# Swapping residues in a minibinder against a DUF2442 protein

The target is a DUF2442 domain-containing protein from Leptolyngbyaceae.

Target sequence: MLRNKAINAHYDRERKALVVDFADGSAGIWPVRLLEMVRYDGNAWVPVEATEAQLEAVELGGEHIYWDELGQDFRISDLKAGIYGREPWMAKIQQQMAIAS

Starting binder: SEKNKKRIKRIINRLINKSYFIIPEVEDPEKLSELIEILKEILSEPVISAKSVREAFDKIIELGLEELLEEVDDAKEELKEIGFDVDKDELEQ

Co-folded model of the target and the binder:
Amino acid sequence: MLRNKAINAHYDRERKALVVDFADGSAGIWPVRLLEMVRYDGNAWVPVEATEAQLEAVELGGEHIYWDELGQDFRISDLKAGIYGREPWMAKIQQQMAIAS
Amino acid sequence: SEKNKKRIKRIINRLINKSYFIIPEVEDPEKLSELIEILKEILSEPVISAKSVREAFDKIIELGLEELLEEVDDAKEELKEIGFDVDKDELEQ
């Protein structure tokens, strides 16, 4: 268990990124495009369309961050480990990152 | 309180999301569907009771949904931190 606790979370509109501040003064920064935002509608996983205002409403809760209106949550330890979604999503973004490099 | 209700709903929604995520991994996805409906019903309660939440967590064990046991432990700990102890009678909270 990490002793360096998250103390704040916000959305950086210019970077289009989730920012999590930690007690030791460090920060984690994750572009939102890396995060799997989908909702299961009873039949299929469908993308969650988010406005900037909805993304700005992010809140820290214990070891997670939440976008309540979007129905999305992410465990901070997963984000630190580079886990942003399920395995098919991870394969997709790794391919996209390899193309952009 | 309304702040506590929001925080409880957030945790229940997290469990619903995880339940949806593991559907391809479980042997009997109909058991997950049953659980998801129970969790959604809890979200619709005017006052979310510790008994309702405890029964949902106990149902995970009863249905043999081992992939969710760690999520249940996490949820119980987070709920306890906000003063919502699912293992106590409501009069004790």
């Amino acid at each position: 268990m990490l002793r360096n606790k998250a103390i704040n979370a916000h959305y950086d509109r210019e970077r289009k990124a989730l920012v999590v501040d930690f007690a030791d003064g460090s920060a984690g920064i994750w572009p939102v495009r890396l995060l799997e935002m989908v909702r299961y509608d009873g039949n299929a996983w469908v993308p969650v369309e988010a406005t900037e205002a909805q993304l700005e409403a992010v809140e820290l809760g214990g070891e997670h961050i939440y976008w309540d209106e979007l129905g999305q949550d992410f465990r901070i330890s997963d984000l630190k480990a580079g886990i942003y979604g399920r395995e098919p999503w991870m394969a997709k973004i790794q391919q996209q990152m390899a193309i952009a490099s | 309180s309304e702040k506590n209700k929001k925080r409880i709903k957030r945790i229940i929604n997290r469990l619903i999301n995880k339940s949806y995520f593991i559907i391809p991994e479980v042997e009997d996805p109909e058991k997950l569907s049953e659980l998801i409906e129970i969790l959604k019903e809890i979200l619709s309660e005017p006052v979310i009771s510790a008994k309702s939440v405890r029964e949902a967590f106990d149902k995970i064990i009863e249905l043999g949904l081992e992939e969710l046991l760690e999520e249940v432990d996490d949820a119980k700990e987070e709920l306890k931190e906000i003063g919502f102890d699912v293992d106590k009678d409501e009069l004790e909270q």

All structures and binding outcomes here are computed predictions, with no experiments behind them.

## K6R

Q: Binder K6, in helix 1, forms salt bridges with target E59 and D68. Does K6R weaken or strengthen the predicted grip?

A: It strengthens it. R6 keeps those bridges, perhaps spanning the acids better with its broader charged tip, and other contacts adjust. This mutant becomes the template, the best design so far, on which new swaps are made.

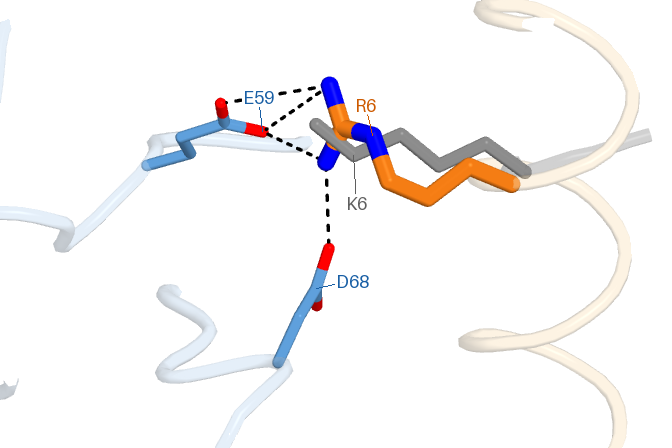
Binder K6R beside target E59 and D68, with the old side chain gray, the new one orange and target residues blue. Only one of the repeated predictions is pictured each time, with dashes for its possible hydrogen bonds; the text goes by what most predictions agree on, which may be fewer bonds.

## R7K

Q: Binder R7, in helix 1, has no lasting target contact. Does R7K strengthen predicted binding?

A: Yes, and it joins the template. K7 finds no lasting partner either, so the contacts don't explain the gain.

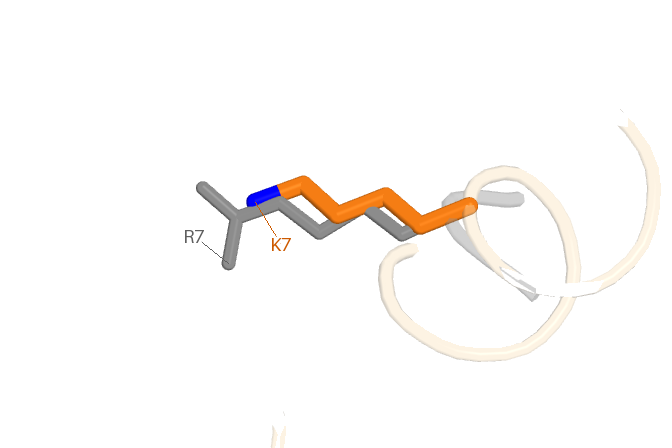
Binder R7K, with no target residue near enough to draw.

## N17T

Q: Binder N17, in helix 1, hydrogen-bonds to the backbone of target G71. Would N17T improve on the template?

A: No, it is a large predicted setback. T17 rests against target W45 and loses the backbone bond, probably because threonine is too short to reach.

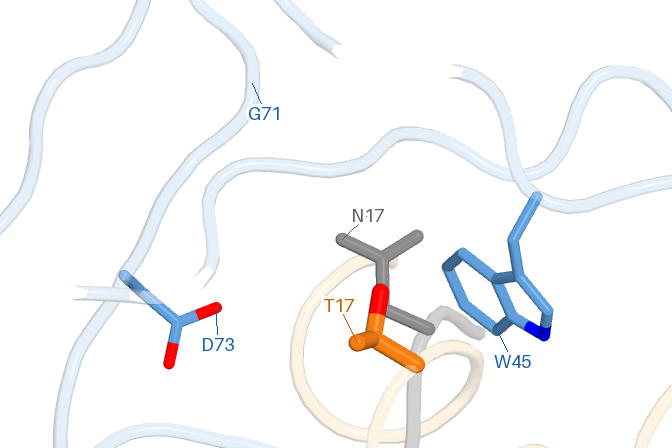
Binder N17T with target W45, G71 and D73.

## E78F

Q: Binder E78, in helix 4, lies against target G61 and Y66 and hydrogen-bonds to the latter. What does E78F do to predicted affinity?

A: It lowers it sharply, and the binder cannot be placed reliably. One plausible cause is that phenylalanine cannot supply that hydrogen bond.

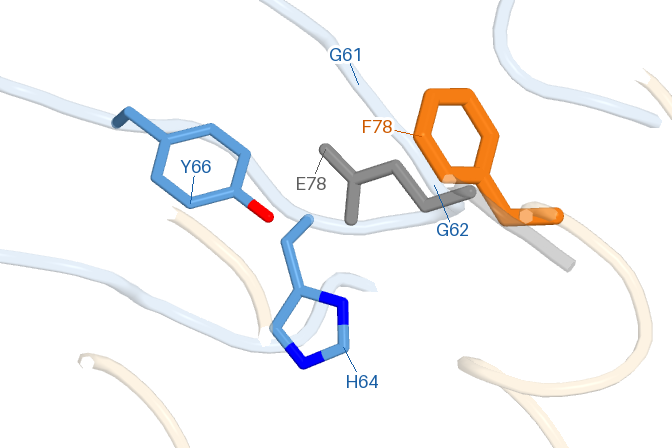
Binder E78F with target G61, G62, H64 and Y66.

## F21E

Q: Binder F21, in helix 1, leans on target R86. Is the F21E mutant predicted to bind more strongly or more weakly than the template?

A: More strongly, so F21E is kept. E21 only grazes target W45 and R86, while binder E71 gains a hydrogen bond to target H64. An acid may suit the nearby arginine's positive charge, even without a salt bridge.

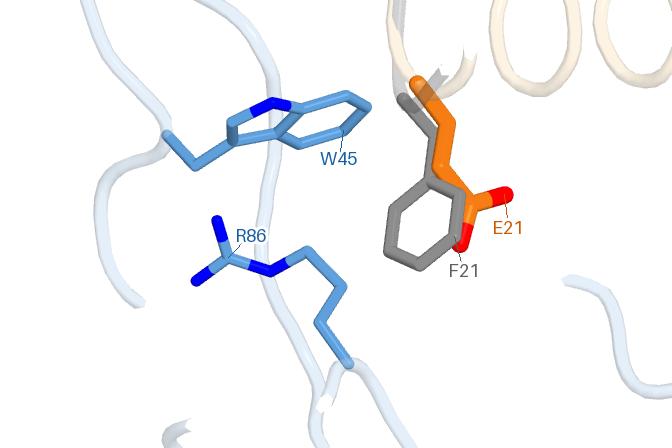
Binder F21E with target W45 and R86.

## E78K

Q: Binder E78 still hydrogen-bonds to target Y66, beside G61. Does E78K tighten or loosen the modelled grip?

A: It loosens it greatly, leaving the binding mode uncertain. Lysine reverses the charge and cannot accept a hydrogen bond from tyrosine, either of which could matter.

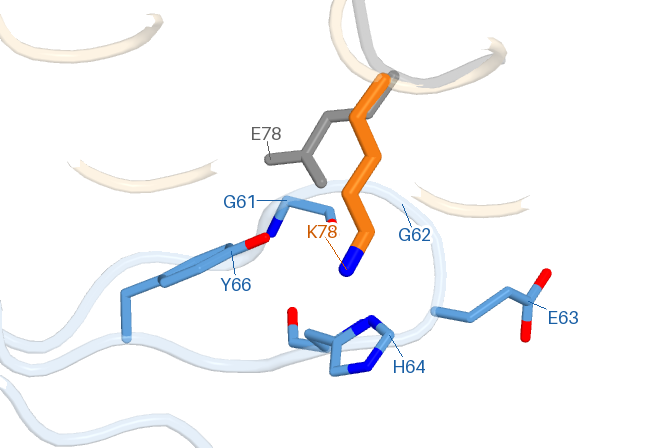
Binder E78K, overlaid on the template's pose, with target G61, G62, E63, H64 and Y66.

## E71W

Q: Binder E71, in helix 4, forms a salt bridge with target R75 and a hydrogen bond with target H64. Is E71W expected to strengthen binding?

A: No, predicted binding gets much weaker. W71 lies against the same residues but loses the polar bonds. New links from binder R14 to target D73 and from binder D74 to target H64 apparently cannot compensate.

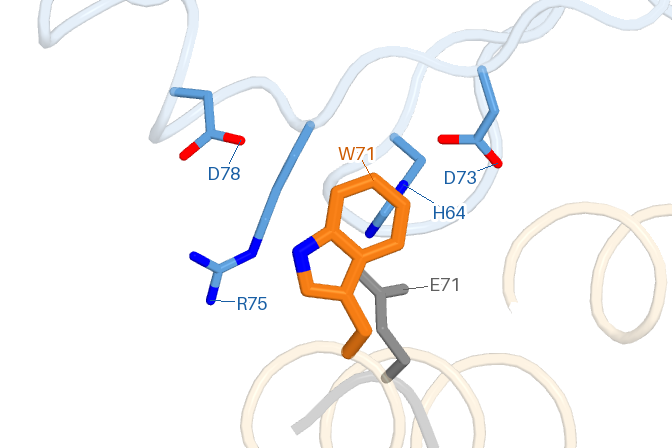
Binder E71W with target H64, D73, R75 and D78.

## R10I

Q: Binder R10, in helix 1, forms salt bridges with target E59 and D68 and lies along target Y66. Would the R10I mutant make a better template?

A: No, the prediction is far worse, with no dependable placement of the binder. Short, uncharged isoleucine is probably a poor match for this acidic patch.

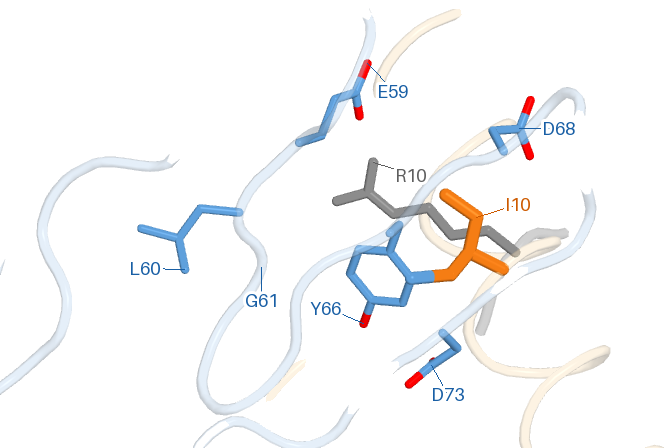
Binder R10I with target residues including E59, Y66 and D68.

## N17Y

Q: Binder N17 bonds to the backbone of target G71. What does N17Y do to computed affinity?

A: It lowers it steeply. Y17 hydrogen-bonds to target E36 and presses against target V38, W45 and R86. However, the binder shifts, and its R6 and R10 lose their bridges to target E59. The bulky ring seems to win local contacts at the expense of the overall fit.

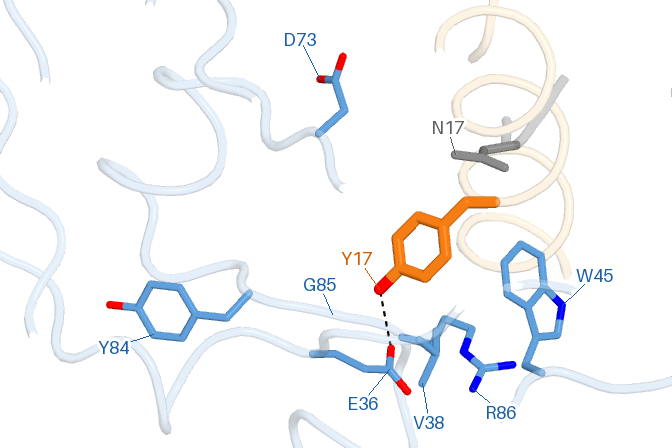
Binder N17Y with target residues including E36, V38, W45 and R86.

## R10K

Q: Binder R10 pairs with target E59 and D68. Is the R10K mutant a stronger or weaker predicted binder than the template?

A: Much weaker. K10 keeps the bridge to target E59 and touches target Y66 and D68, but no longer bridges to D68. Binder D74 also loses contact with target E63. Charge alone seems insufficient here, so arginine's reach and flat tip may matter.

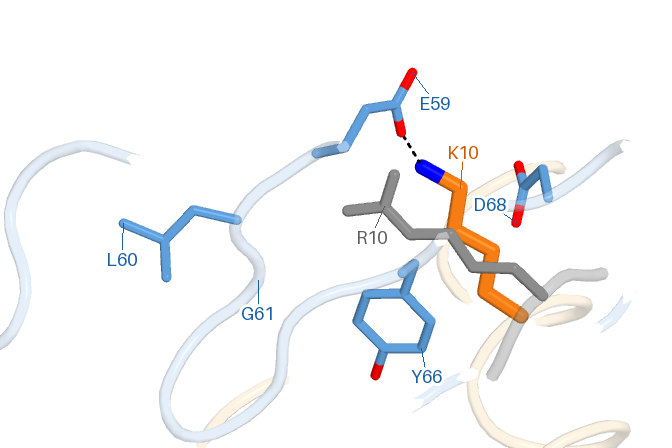
Binder R10K with target E59, L60, G61, Y66 and D68.

## R14V

Q: Binder R14, in helix 1, hydrogen-bonds to target H64 and Y66 and touches target D73. Does R14V strengthen the modelled grip or weaken it?

A: It weakens it severely. V14 touches the same residues but makes no hydrogen bonds, which likely explains the drop, even though binder N17 regains a bond to target D73 present in the starting design.

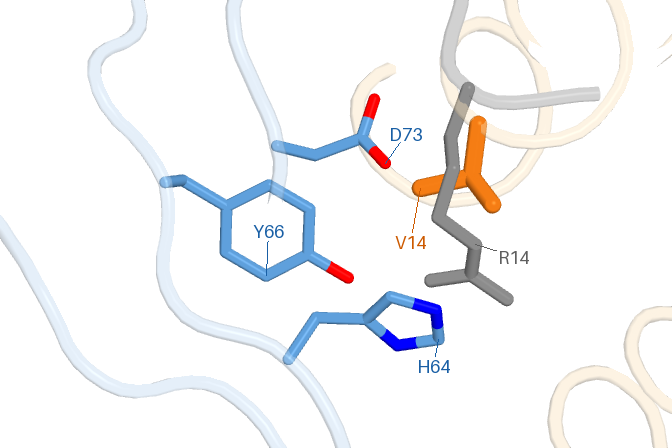
Binder R14V with target H64, Y66 and D73.

## E78L

Q: Binder E78 both rests on and bonds to target Y66. Does E78L strengthen predicted binding?

A: No, it gets far weaker, and no trustworthy arrangement emerges. Leucine is roughly glutamate's size, suggesting that filling the space is not enough.

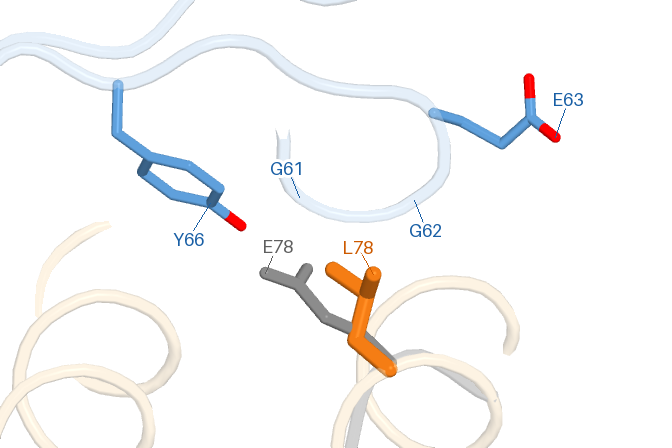
Binder E78L, overlaid on the template's pose, with target G61, G62, E63 and Y66.

## R10L/N17V

Q: Binder R10 bridges to target E59 and D68, while binder N17 bonds to target G71. Would adopting R10L/N17V improve the design?

A: No, it is a major predicted setback, with the binder's position unresolved. Both swaps remove polar groups used at the interface, but their effects cannot be separated.

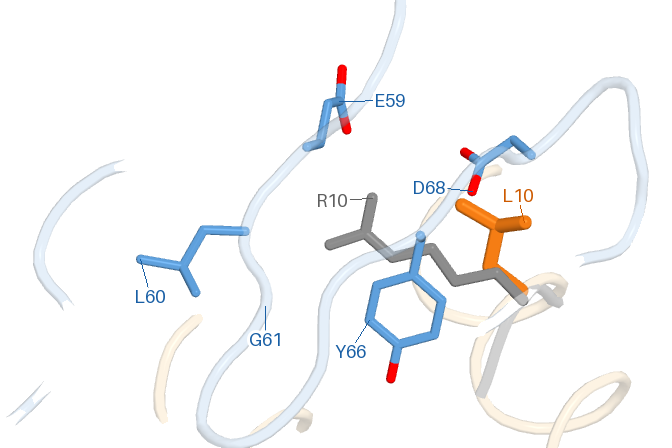
Binder R10L, overlaid on the template's pose, with target residues including E59, Y66 and D68.

## R6H

Q: Binder R6 forms salt bridges with target E59 and D68. How does R6H affect expected affinity?

A: It lowers it. H6 touches and hydrogen-bonds to target D68, but the bridges are gone. Shorter and mostly neutral, histidine probably serves these acids less well.

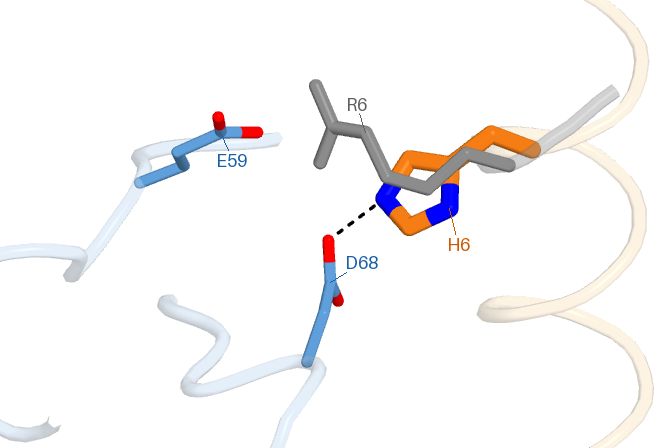
Binder R6H with target E59 and D68.

## E78Q

Q: Binder E78 offers its carboxylate to target Y66. Is the E78Q mutant stronger or weaker than the template in predicted binding?

A: Far weaker, and again the modelled placement is unreliable. Glutamine has a similar shape and can still hydrogen-bond, so the negative charge looks important. Every replacement tried here removes it.

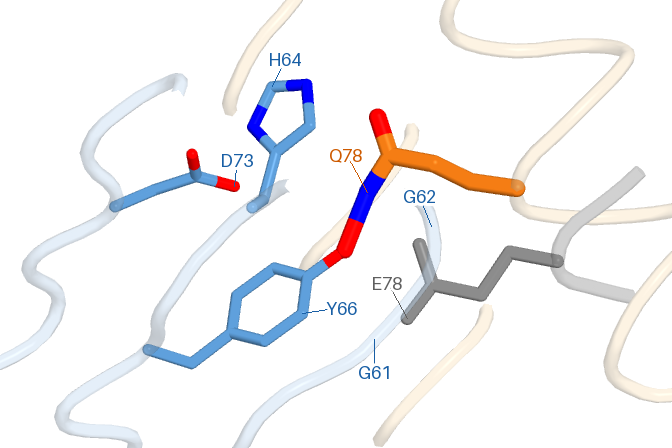
Binder E78Q with target G61, G62, H64, Y66 and D73.

## N13E/L32V

Q: Binder N13, in helix 1, grazes target G71, and binder L32, in helix 2, has no persistent target contact. Does N13E/L32V loosen or tighten the predicted grip?

A: It loosens it greatly. Neither new residue holds a target contact, and hydrogen bonds vanish between binder N17 and target G71 and between binder E71 and target H64. Added negative charge near an acidic surface could be responsible, as could altered packing within the binder.

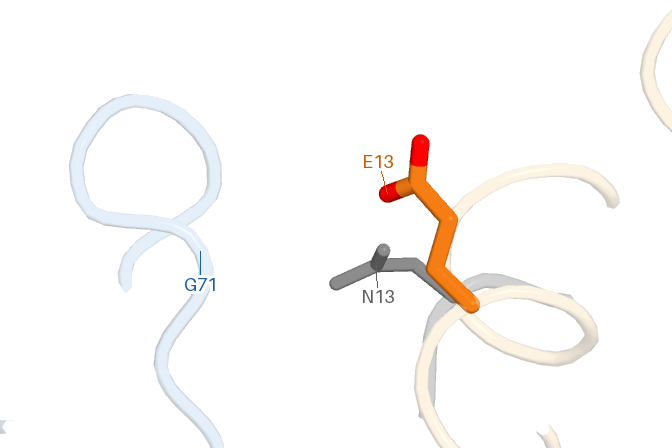
Binder N13E with target G71.

## I11V/N13K

Q: In helix 1, binder I11 and N13 lightly brush target Y66 and G71, respectively. Does I11V/N13K strengthen computed binding?

A: Yes, and both swaps enter the template. V11 still brushes target Y66, and K13 has no stable target partner. Binder R10 loses its bridge to target D68, and binder D74 its contact with target E63, so the contacts don't explain the gain. Extra positive charge may help at a distance, but neither swap is tested alone.

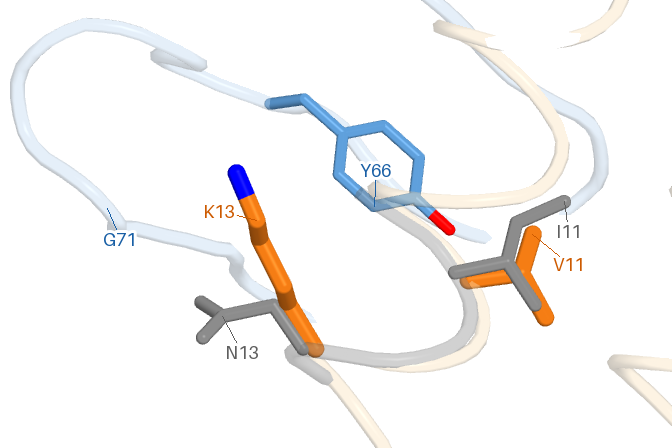
Binder I11V/N13K with target Y66 and G71.

## The resulting design

The best design is K6R/R7K/I11V/N13K/F21E. It is predicted to bind far better than the start, with a confidently modelled interface.

Final binder: SEKNKRKIKRVIKRLINKSYEIIPEVEDPEKLSELIEILKEILSEPVISAKSVREAFDKIIELGLEELLEEVDDAKEELKEIGFDVDKDELEQ

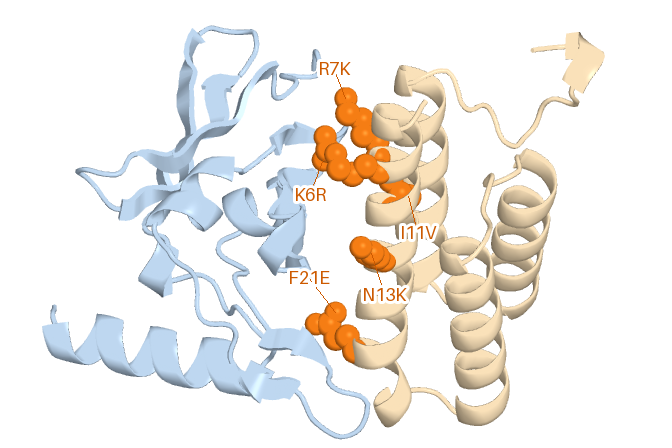
The final complex, with the target pale blue, the binder pale orange and side chains that differ from the start as orange spheres.

## What this target wants

On binder helix 1, the predictions favor arginines at 6 and 10, facing the acidic patch at target E59 and D68, and at 14, bonding to target H64 and Y66. They prefer asparagine at 17, reaching the backbone of target G71, and glutamate over phenylalanine at 21, near target R86. Binder Y20 rests against target Y40 and W45, though no swap tests it.

On helix 4, they favor acids. Binder E70, E71 and D74 form salt bridges with target R75, although only E71 is tested. Binder E78 bonds to target Y66 and tolerates none of the replacements tried.

The predictions argue against trading these polar anchors for hydrophobic side chains or putting a bulky ring at 17. They also warn against assuming that similar residues are interchangeable: in the binder, both R10K and E78Q carry a large predicted cost.